User: The target is a sigma-70 family RNA polymerase sigma factor from Bacillota, possibly only one domain of it, and the binder is a 64-residue minibinder.
Target sequence: MEDTAILELYWARNEQAIAETQKSYGKYCYSIAYHILHDREDTEECLNDTWMRAWNAIPPKKPNRLELFLGTITRNLSFDRWKGRHAQKRGNGTMDMALDELAECIPAAHDTESIVEAAELERSINAFLHTLSEQECNVFLRRYWFVEEYAQIAERYGMNLNTVKTSLFRTRKKLQKYLEQQGIVL
Starting binder sequence: MRRRYRLFGFEFESPEEFVEFMKDNRGYLIYGVIYAIAKGVDIDELDPEEIFDLFEELERKLSR

Co-folded model of the target and the binder:
Amino acid sequence: MEDTAILELYWARNEQAIAETQKSYGKYCYSIAYHILHDREDTEECLNDTWMRAWNAIPPKKPNRLELFLGTITRNLSFDRWKGRHAQKRGNGTMDMALDELAECIPAAHDTESIVEAAELERSINAFLHTLSEQECNVFLRRYWFVEEYAQIAERYGMNLNTVKTSLFRTRKKLQKYLEQQGIVL
Amino acid sequence: MRRRYRLFGFEFESPEEFVEFMKDNRGYLIYGVIYAIAKGVDIDELDPEEIFDLFEELERKLSR
């Protein structure tokens, strides 16, 4: 069924919309969720949540691309489930959780070589971050993993805006040099 | 002719749409940030078209 026909079912509040969505996008969303969760039951629950989110969002939303809309919902729900499973295992979960998510969030490139390259990069980034002071690392993650604005980061850590920018600049230069020294070619 | 914005198996109508997708998908976000850093580029100073170009280059390298 075409996307426009599926969207019409949603707008008509016809529950067949869910069945048609699953028929057209079930395997696609399953692949996204399973890549993150690596557990069949968690993946299937995530898909059910995806369908319900779409049902509650349409209307009033009118997604131009149903594939992109559903993929984003599925990925974010998979992330939330993954974080819930791992947050309590690490103790100091903010930094280690963010880095573990890197390896789990990269789409499988359908081959073993891509998985190995992602794992090697993750290990290198983890090692690098552990060379930073706590504040340097926190500022880096807040900006680049949590996408906080510079002003929010400055307020959070009692820094002025220019200090945040300088910290990020220095950390970027350190990481650039570190990747070169490790022979990581990007 | 309109430029096609296809990346990571997704098709976007604009680079702005990709940037919103990236912000919602942290794995892609951090990969792009690391790639920019490796090239000596501050991703925060790039416009959406430049960000898309950066990720397009990254996708090509990952497919090697």
Every structure and every effect on binding discussed here is a model's estimate, and none has been tested at the bench. In the first trial, rank F12M plus R64S against the parent, which is the starting design: which is predicted to bind the target more strongly?

Expert: The parent, by a wide margin. F12, on the binder's second strand, packs against the target's L68, while R64, near the C-terminus, has no steady target contact. With both mutations the model finds no reliable placement, so any new contacts are unknown. Methionine is also hydrophobic but lacks the aromatic ring, which may matter here. The parent stays.

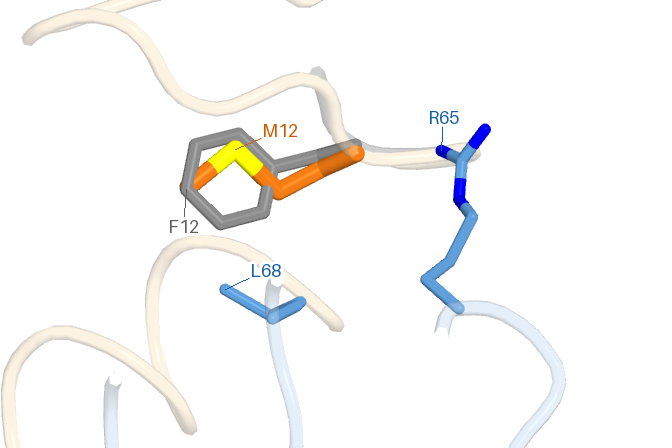
F12M laid onto the earlier design's pose, with the old side chain in gray, the new one in orange and target residues R65 and L68 in blue. Dashes in these pictures mark polar contacts in a single prediction; a bond that most other predictions lack is treated as absent in the text.

User: Suppose E13Q, R26E, Y28F and D44N were introduced together. What would happen to binding?

Expert: It would probably weaken greatly. In the parent, R26 on the middle helix packs on the target's W145 and hydrogen-bonds to its backbone. Y28, on the same helix, packs on the target's P107. In the loop after it, D44 forms a salt bridge with R143 and a hydrogen bond with Y150, both on the target. E13 only grazes the target's R65. The variant has no trustworthy pose. A likely factor is charge: D44N removes the negative partner of R143, though four mutations share the result. The parent stays.

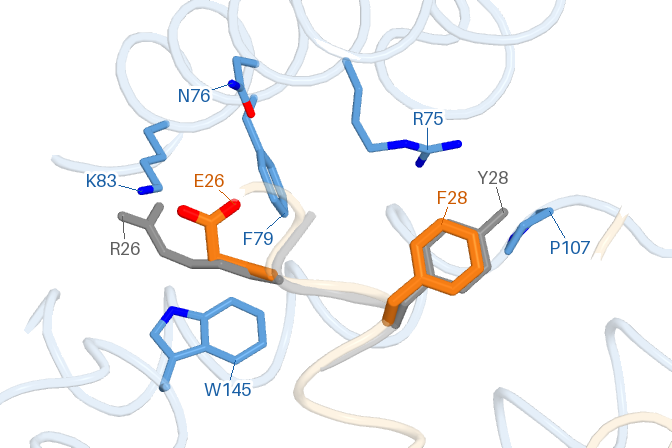
R26E and Y28F laid onto the earlier design's pose, with target residues R75, N76, F79, K83, P107 and W145.

User: Would D44Q with R64K leave the binder binding any differently from the parent?

Expert: Yes, far more weakly, by prediction. R64 has no steady contact to lose, whereas D44 holds the target's R143 and Y150. Glutamine is polar but uncharged, so it cannot keep the salt bridge, which plausibly contributes. The modelled complex is again too uncertain to show what replaces it, and R64K is not separately tested. The parent is unchanged.

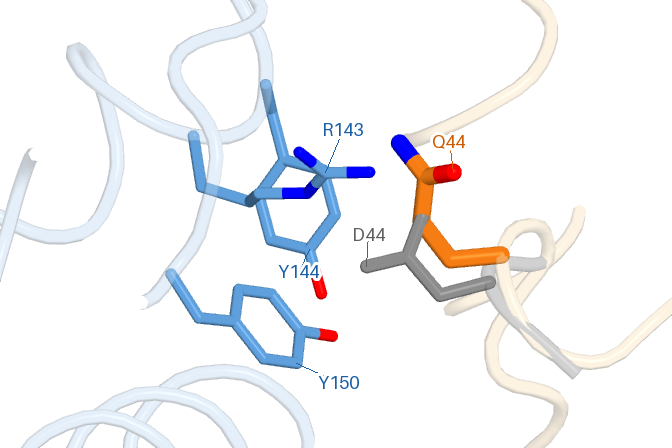
D44Q laid onto the earlier design's pose, with target residues R143, Y144 and Y150.

User: Evaluate the effect of I30V plus D44S on affinity.

Expert: Affinity is predicted to drop sharply. On the middle helix, I30 packs on the target's L102, Y144 and W145; V30 keeps L102 and W145, swaps Y144 for A98, and is smaller. S44 still hydrogen-bonds to the target's R143, but being neutral it forms no salt bridge, a probable part of the loss. The pose also shifts: binder F8 and F10 gain contacts around the target's R75 and F79, while binder Y28 leaves P107. The parent stays.

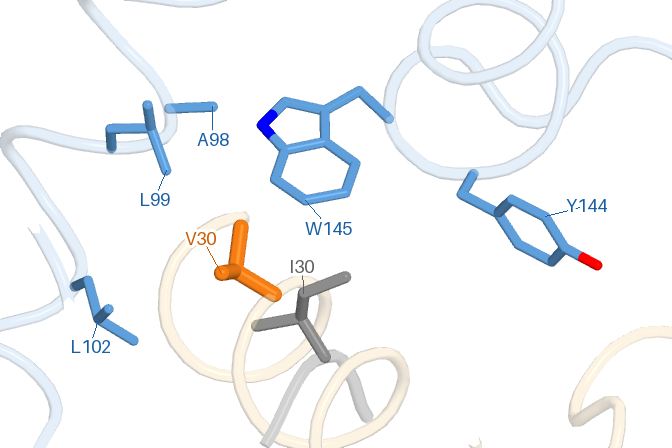
I30V, with target residues A98, L99, L102, Y144 and W145.

User: Evaluate how G27I and A38R, both on the middle helix, affect the binder compared with the parent.

Expert: The pair probably underperforms the parent by a large margin. G27 and A38 make only glancing contacts at first. I27 then packs on the target's C105, and R38 packs on L179 and L186 and hydrogen-bonds to the target's backbone at I184. Yet the pose shifts and binder Y28 loses P107. Two small residues have become bulky, which may disturb the helix's fit despite the added contacts. The parent is kept.

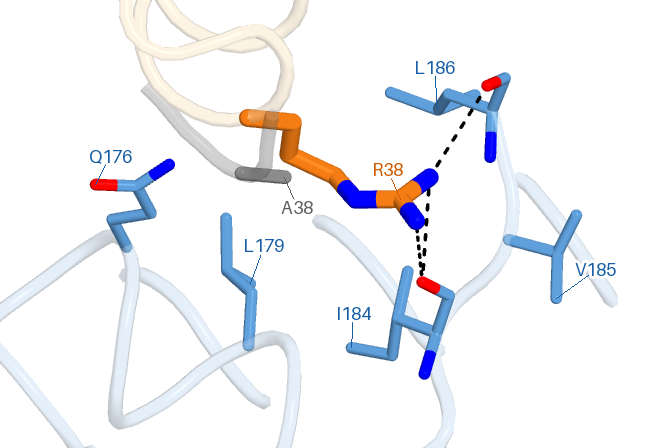
A38R, with target residues Q176, L179, I184, V185 and L186.

User: Which direction does predicted affinity move with E13K, N25A, I37V and K39D?

Expert: Downward, and far. I37, late in the middle helix, packs on the target's F140, R172, L175 and Q176. N25, just before that helix, packs on the target's R75, while E13 and K39 are peripheral. No dependable pose emerges for the variant. Valine is smaller than isoleucine and may fill the I37 site less well, but the four changes cannot be separated. The parent stays.

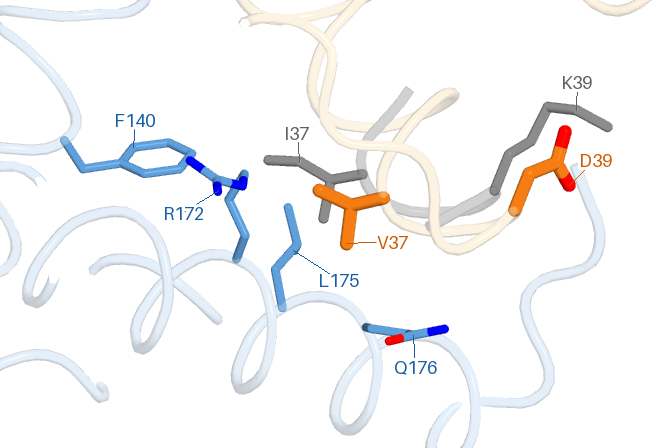
I37V and K39D, with target residues F140, R172, L175 and Q176.

User: Now rank Y28F, V33A, I37T and K39L against the parent. Which is predicted to bind more strongly?

Expert: The parent, very clearly. Three of these middle-helix residues pack on the target: Y28 on P107, V33 on Y144, and I37 on F140, R172, L175 and Q176. K39 lies at the edge near Q176. The model cannot place the variant confidently. Alanine is smaller than valine, and threonine is more polar than isoleucine, so weaker hydrophobic packing is a reasonable inference. The parent is unchanged.

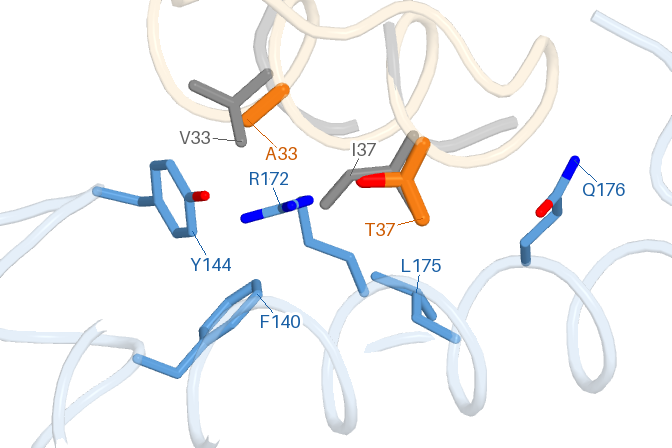
V33A and I37T laid onto the earlier design's pose, with target residues F140, Y144, R172, L175 and Q176.

User: Suppose Y28R, I30Y, A38V and K39L went in. What would happen to binding?

Expert: It would probably weaken a great deal, even though some contacts grow. Y30 keeps the target's L102, Y144 and W145 and adds F140. V38 packs on L186, binder D44 gains a hydrogen bond to the target's Y144, and L39 stays peripheral. R28, however, gives up P107 and only brushes C105 and A108. Placing a charge beside those largely nonpolar residues may be costly. The parent stays.

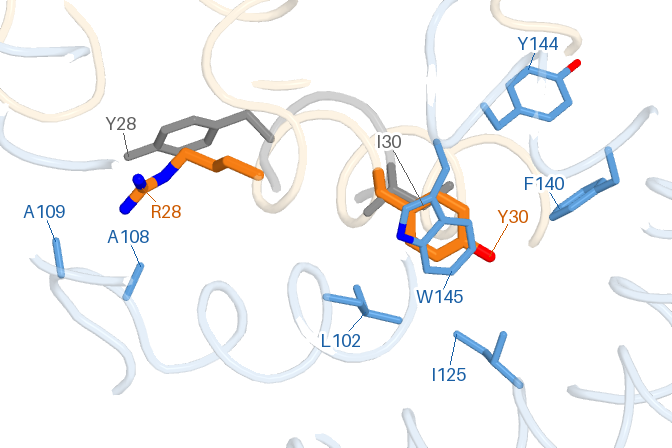
Y28R and I30Y, with target residues L102, A108, A109, I125, F140, Y144 and W145.

User: Would F10E, I30V, Y31F and Y35L leave binding any different from the parent?

Expert: Yes, far weaker by prediction. On the second strand, E10 keeps the target's L68 but loses its Y28. On the middle helix, V30 drops Y144, F31 keeps L121 but loses I106, and L35 still packs on L186. The pose shifts, and binder D44 no longer packs on the target's Y150. Setting a charged side chain against L68 and a smaller one at position 30 may both hurt. The parent stays.

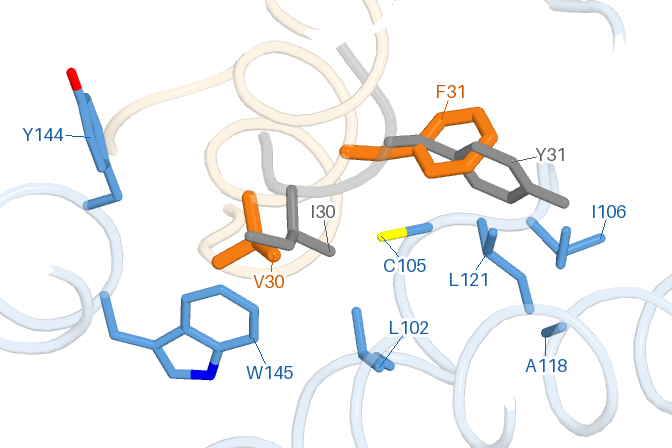
I30V and Y31F, with target residues L102, C105, I106, A118, L121, Y144 and W145.

User: Evaluate the effect of F10V and Y35E on affinity.

Expert: Affinity is predicted to decrease, plainly though less drastically than in the trials so far. V10 still packs on the target's L68 but no longer reaches its Y28. E35 barely meets L186, where Y35 had packed, and binder D44 loses its packing on Y150. Glutamate's charge suits a leucine poorly, a likely contributor, although F10V is not ruled out. The parent remains.

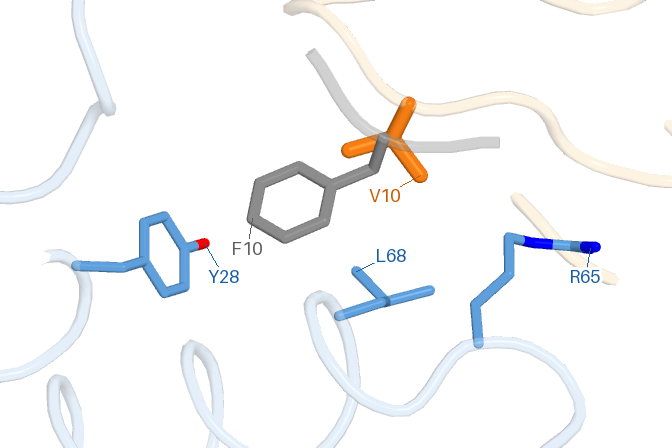
F10V, with target residues Y28, R65 and L68.

User: Evaluate how G27I, I30L, Y31K and K61Y affect the binder compared with the parent.

Expert: The variant probably underperforms the parent severely. I27 gains the target's C105 and P107, and on the last helix Y61 keeps L186. But L30 retains only L102, losing Y144 and W145, and K31 trades I106 and L121 for a faint touch on P107. The pose shifts; binder D44 gains Y144 while binder Y28 loses P107. Lysine's charge is a poor match for the hydrophobic I106 and L121, which may explain part of the drop. The parent stays.

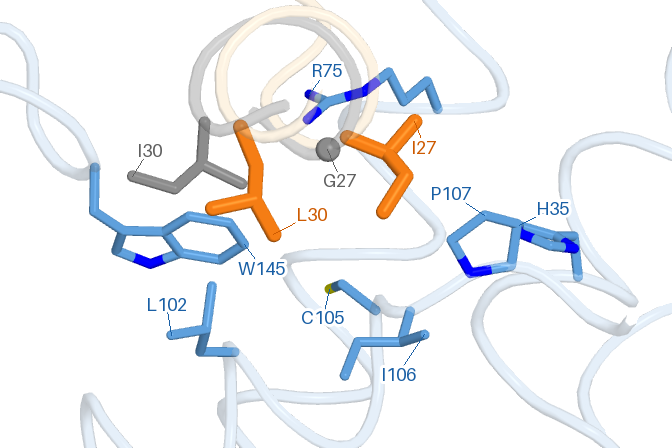
G27I and I30L, with target residues H35, R75, L102, C105, I106, P107 and W145.

User: Which direction does predicted affinity move with D24T, Y28W, L29N and Y31M?

Expert: Downward, by a plain but not extreme amount. T24, on the first helix, loses the target's T72. W28 keeps P107, N29 remains marginal near Y144 and V147, and M31 keeps I106 and L121 while adding P107. These contacts do not clearly explain the loss; the polar N29 in place of leucine is one possible cause. The parent is unchanged.

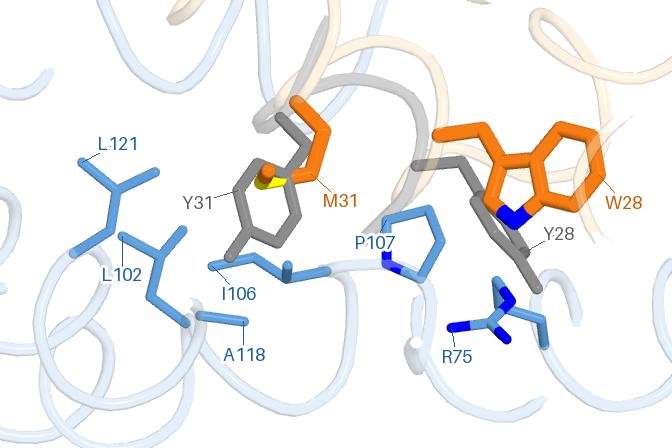
Y28W and Y31M, with target residues R75, L102, I106, P107, A118 and L121.

User: Rank I30F plus Y31L, neighbors on the middle helix, against the parent. Which is predicted to bind more strongly?

Expert: The variant. F30 keeps the target's L102, Y144 and W145 and adds F140 and L141. L31 holds I106, gives up L121, and picks up L102 and C105. Binder Y28 moves from P107 to C105. The larger aromatic ring at position 30 plausibly covers more of this hydrophobic patch, but the two mutations were not separated. Both carry forward, and this design becomes the parent.

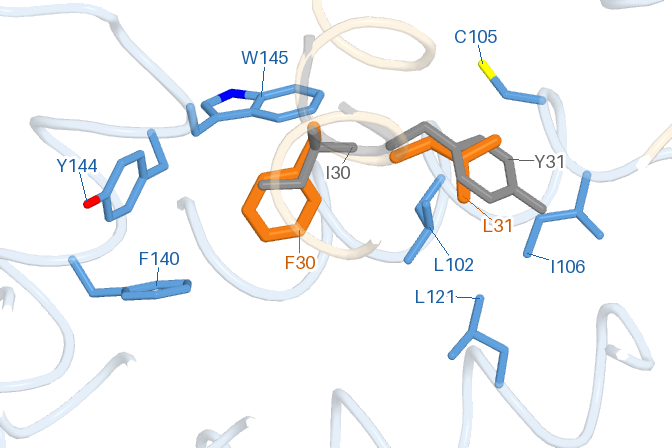
I30F and Y31L, with target residues L102, C105, I106, L121, F140, Y144 and W145.

User: Suppose R26Y and Y28D were introduced into this new parent. What would happen to binding?

Expert: It would probably weaken greatly. In this parent R26 packs on the target's W145 and F146; Y26 keeps only F146. D28 gains a salt bridge with the target's R75 but gives up Y28's packing on C105. The pose shifts, and binder F10, D24 and D42 lose their packing on L68, T72 and R172. The new salt bridge apparently does not make up for the lost packing. The parent stays, with F30 and L31.

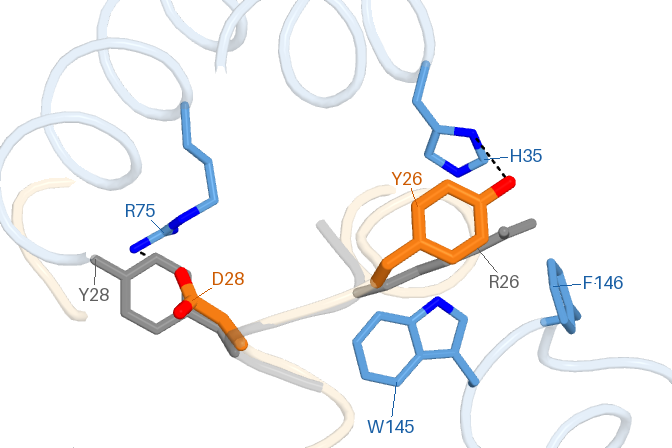
R26Y and Y28D, with the old binder laid onto the new pose and target residues H35, R75, W145 and F146.

User: Would F10V with I43V leave binding any different from the parent?

Expert: Yes, weaker by prediction, to a plain degree. V10 keeps the target's L68 but loses its Y28. In the loop after the middle helix, V43 now packs on Y144, and binder D44 gains a hydrogen bond there, while binder D42 loses its packing on R172. The disturbed D42 contact may outweigh the gains, though the contacts leave this uncertain. The parent stays.

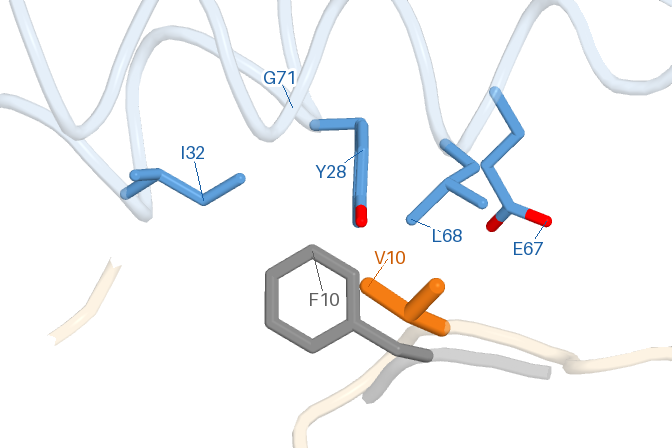
F10V, with target residues Y28, I32, E67, L68 and G71.

User: Evaluate the effect of L7A, F10R, D24I and Y35F on affinity.

Expert: Affinity is predicted to increase. Position 7, on the first strand, has no steady target contact before or after. R10 abandons the target's Y28 and L68, and I24 abandons T72. F35 still packs on L186, so the tyrosine's hydroxyl seems unnecessary there. Binder I34 gains L102, while R26 loses F146. The contacts explain the gain only weakly, and no single mutation can be credited. All four carry forward.

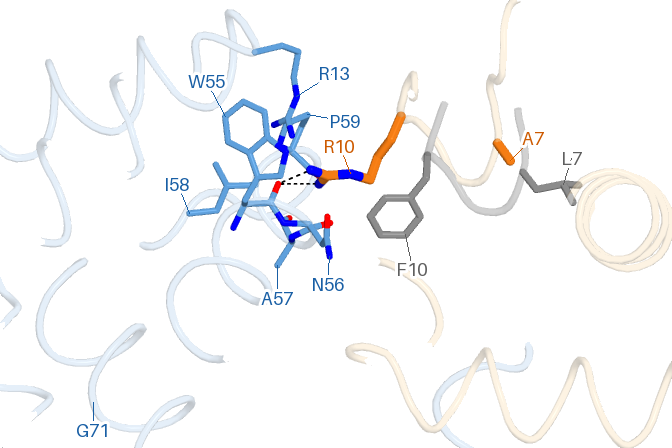
L7A and F10R, with target residues R13, W55, N56, A57, I58, P59 and G71.

User: Which design is the overall best?

Expert: The one from this last trial, with L7A, F10R, D24I, I30F, Y31L and Y35F. It is predicted to bind far more strongly than the starting design.
Final binder sequence: MRRRYRAFGREFESPEEFVEFMKINRGYLFLGVIFAIAKGVDIDELDPEEIFDLFEELERKLSR

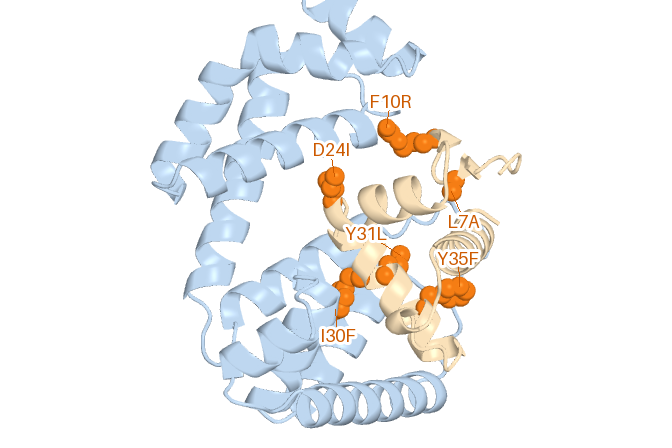
The whole final complex, with the target in pale blue, the binder in pale orange, and the side chains that differ from the start as orange spheres.

User: What does this target want from a binder?

Expert: The predictions favor a mostly hydrophobic middle helix. Position 30 is central: phenylalanine, introduced alongside Y31L, meets the target's A98, L102, F140, Y144 and W145, while variants with valine, leucine or tyrosine there all fare much worse, always with other changes present. Position 31 favors leucine against L102 and I106; lysine looks unsuitable. Isoleucine at 37 suits the pocket of F140, R172, L175 and Q176, and V33 and I34 add packing nearby. Position 35 favors an aromatic against L186, not a charge.

At the helix's start, R26 on W145 and Y28 on C105 are best left alone, since every trial changing either one loses. Beyond its end, acidic side chains fit: D42 pairs with R172, and D44 with R143 and Y150. Neutral replacements at 44 always accompany large losses, though never in isolation.

Contacts from the second strand and first helix appear less essential, since the best design does without those of F10 and D24. What to avoid is bulk at G27 or A38, charge facing hydrophobic target residues, and judging a mutation by its added contacts alone.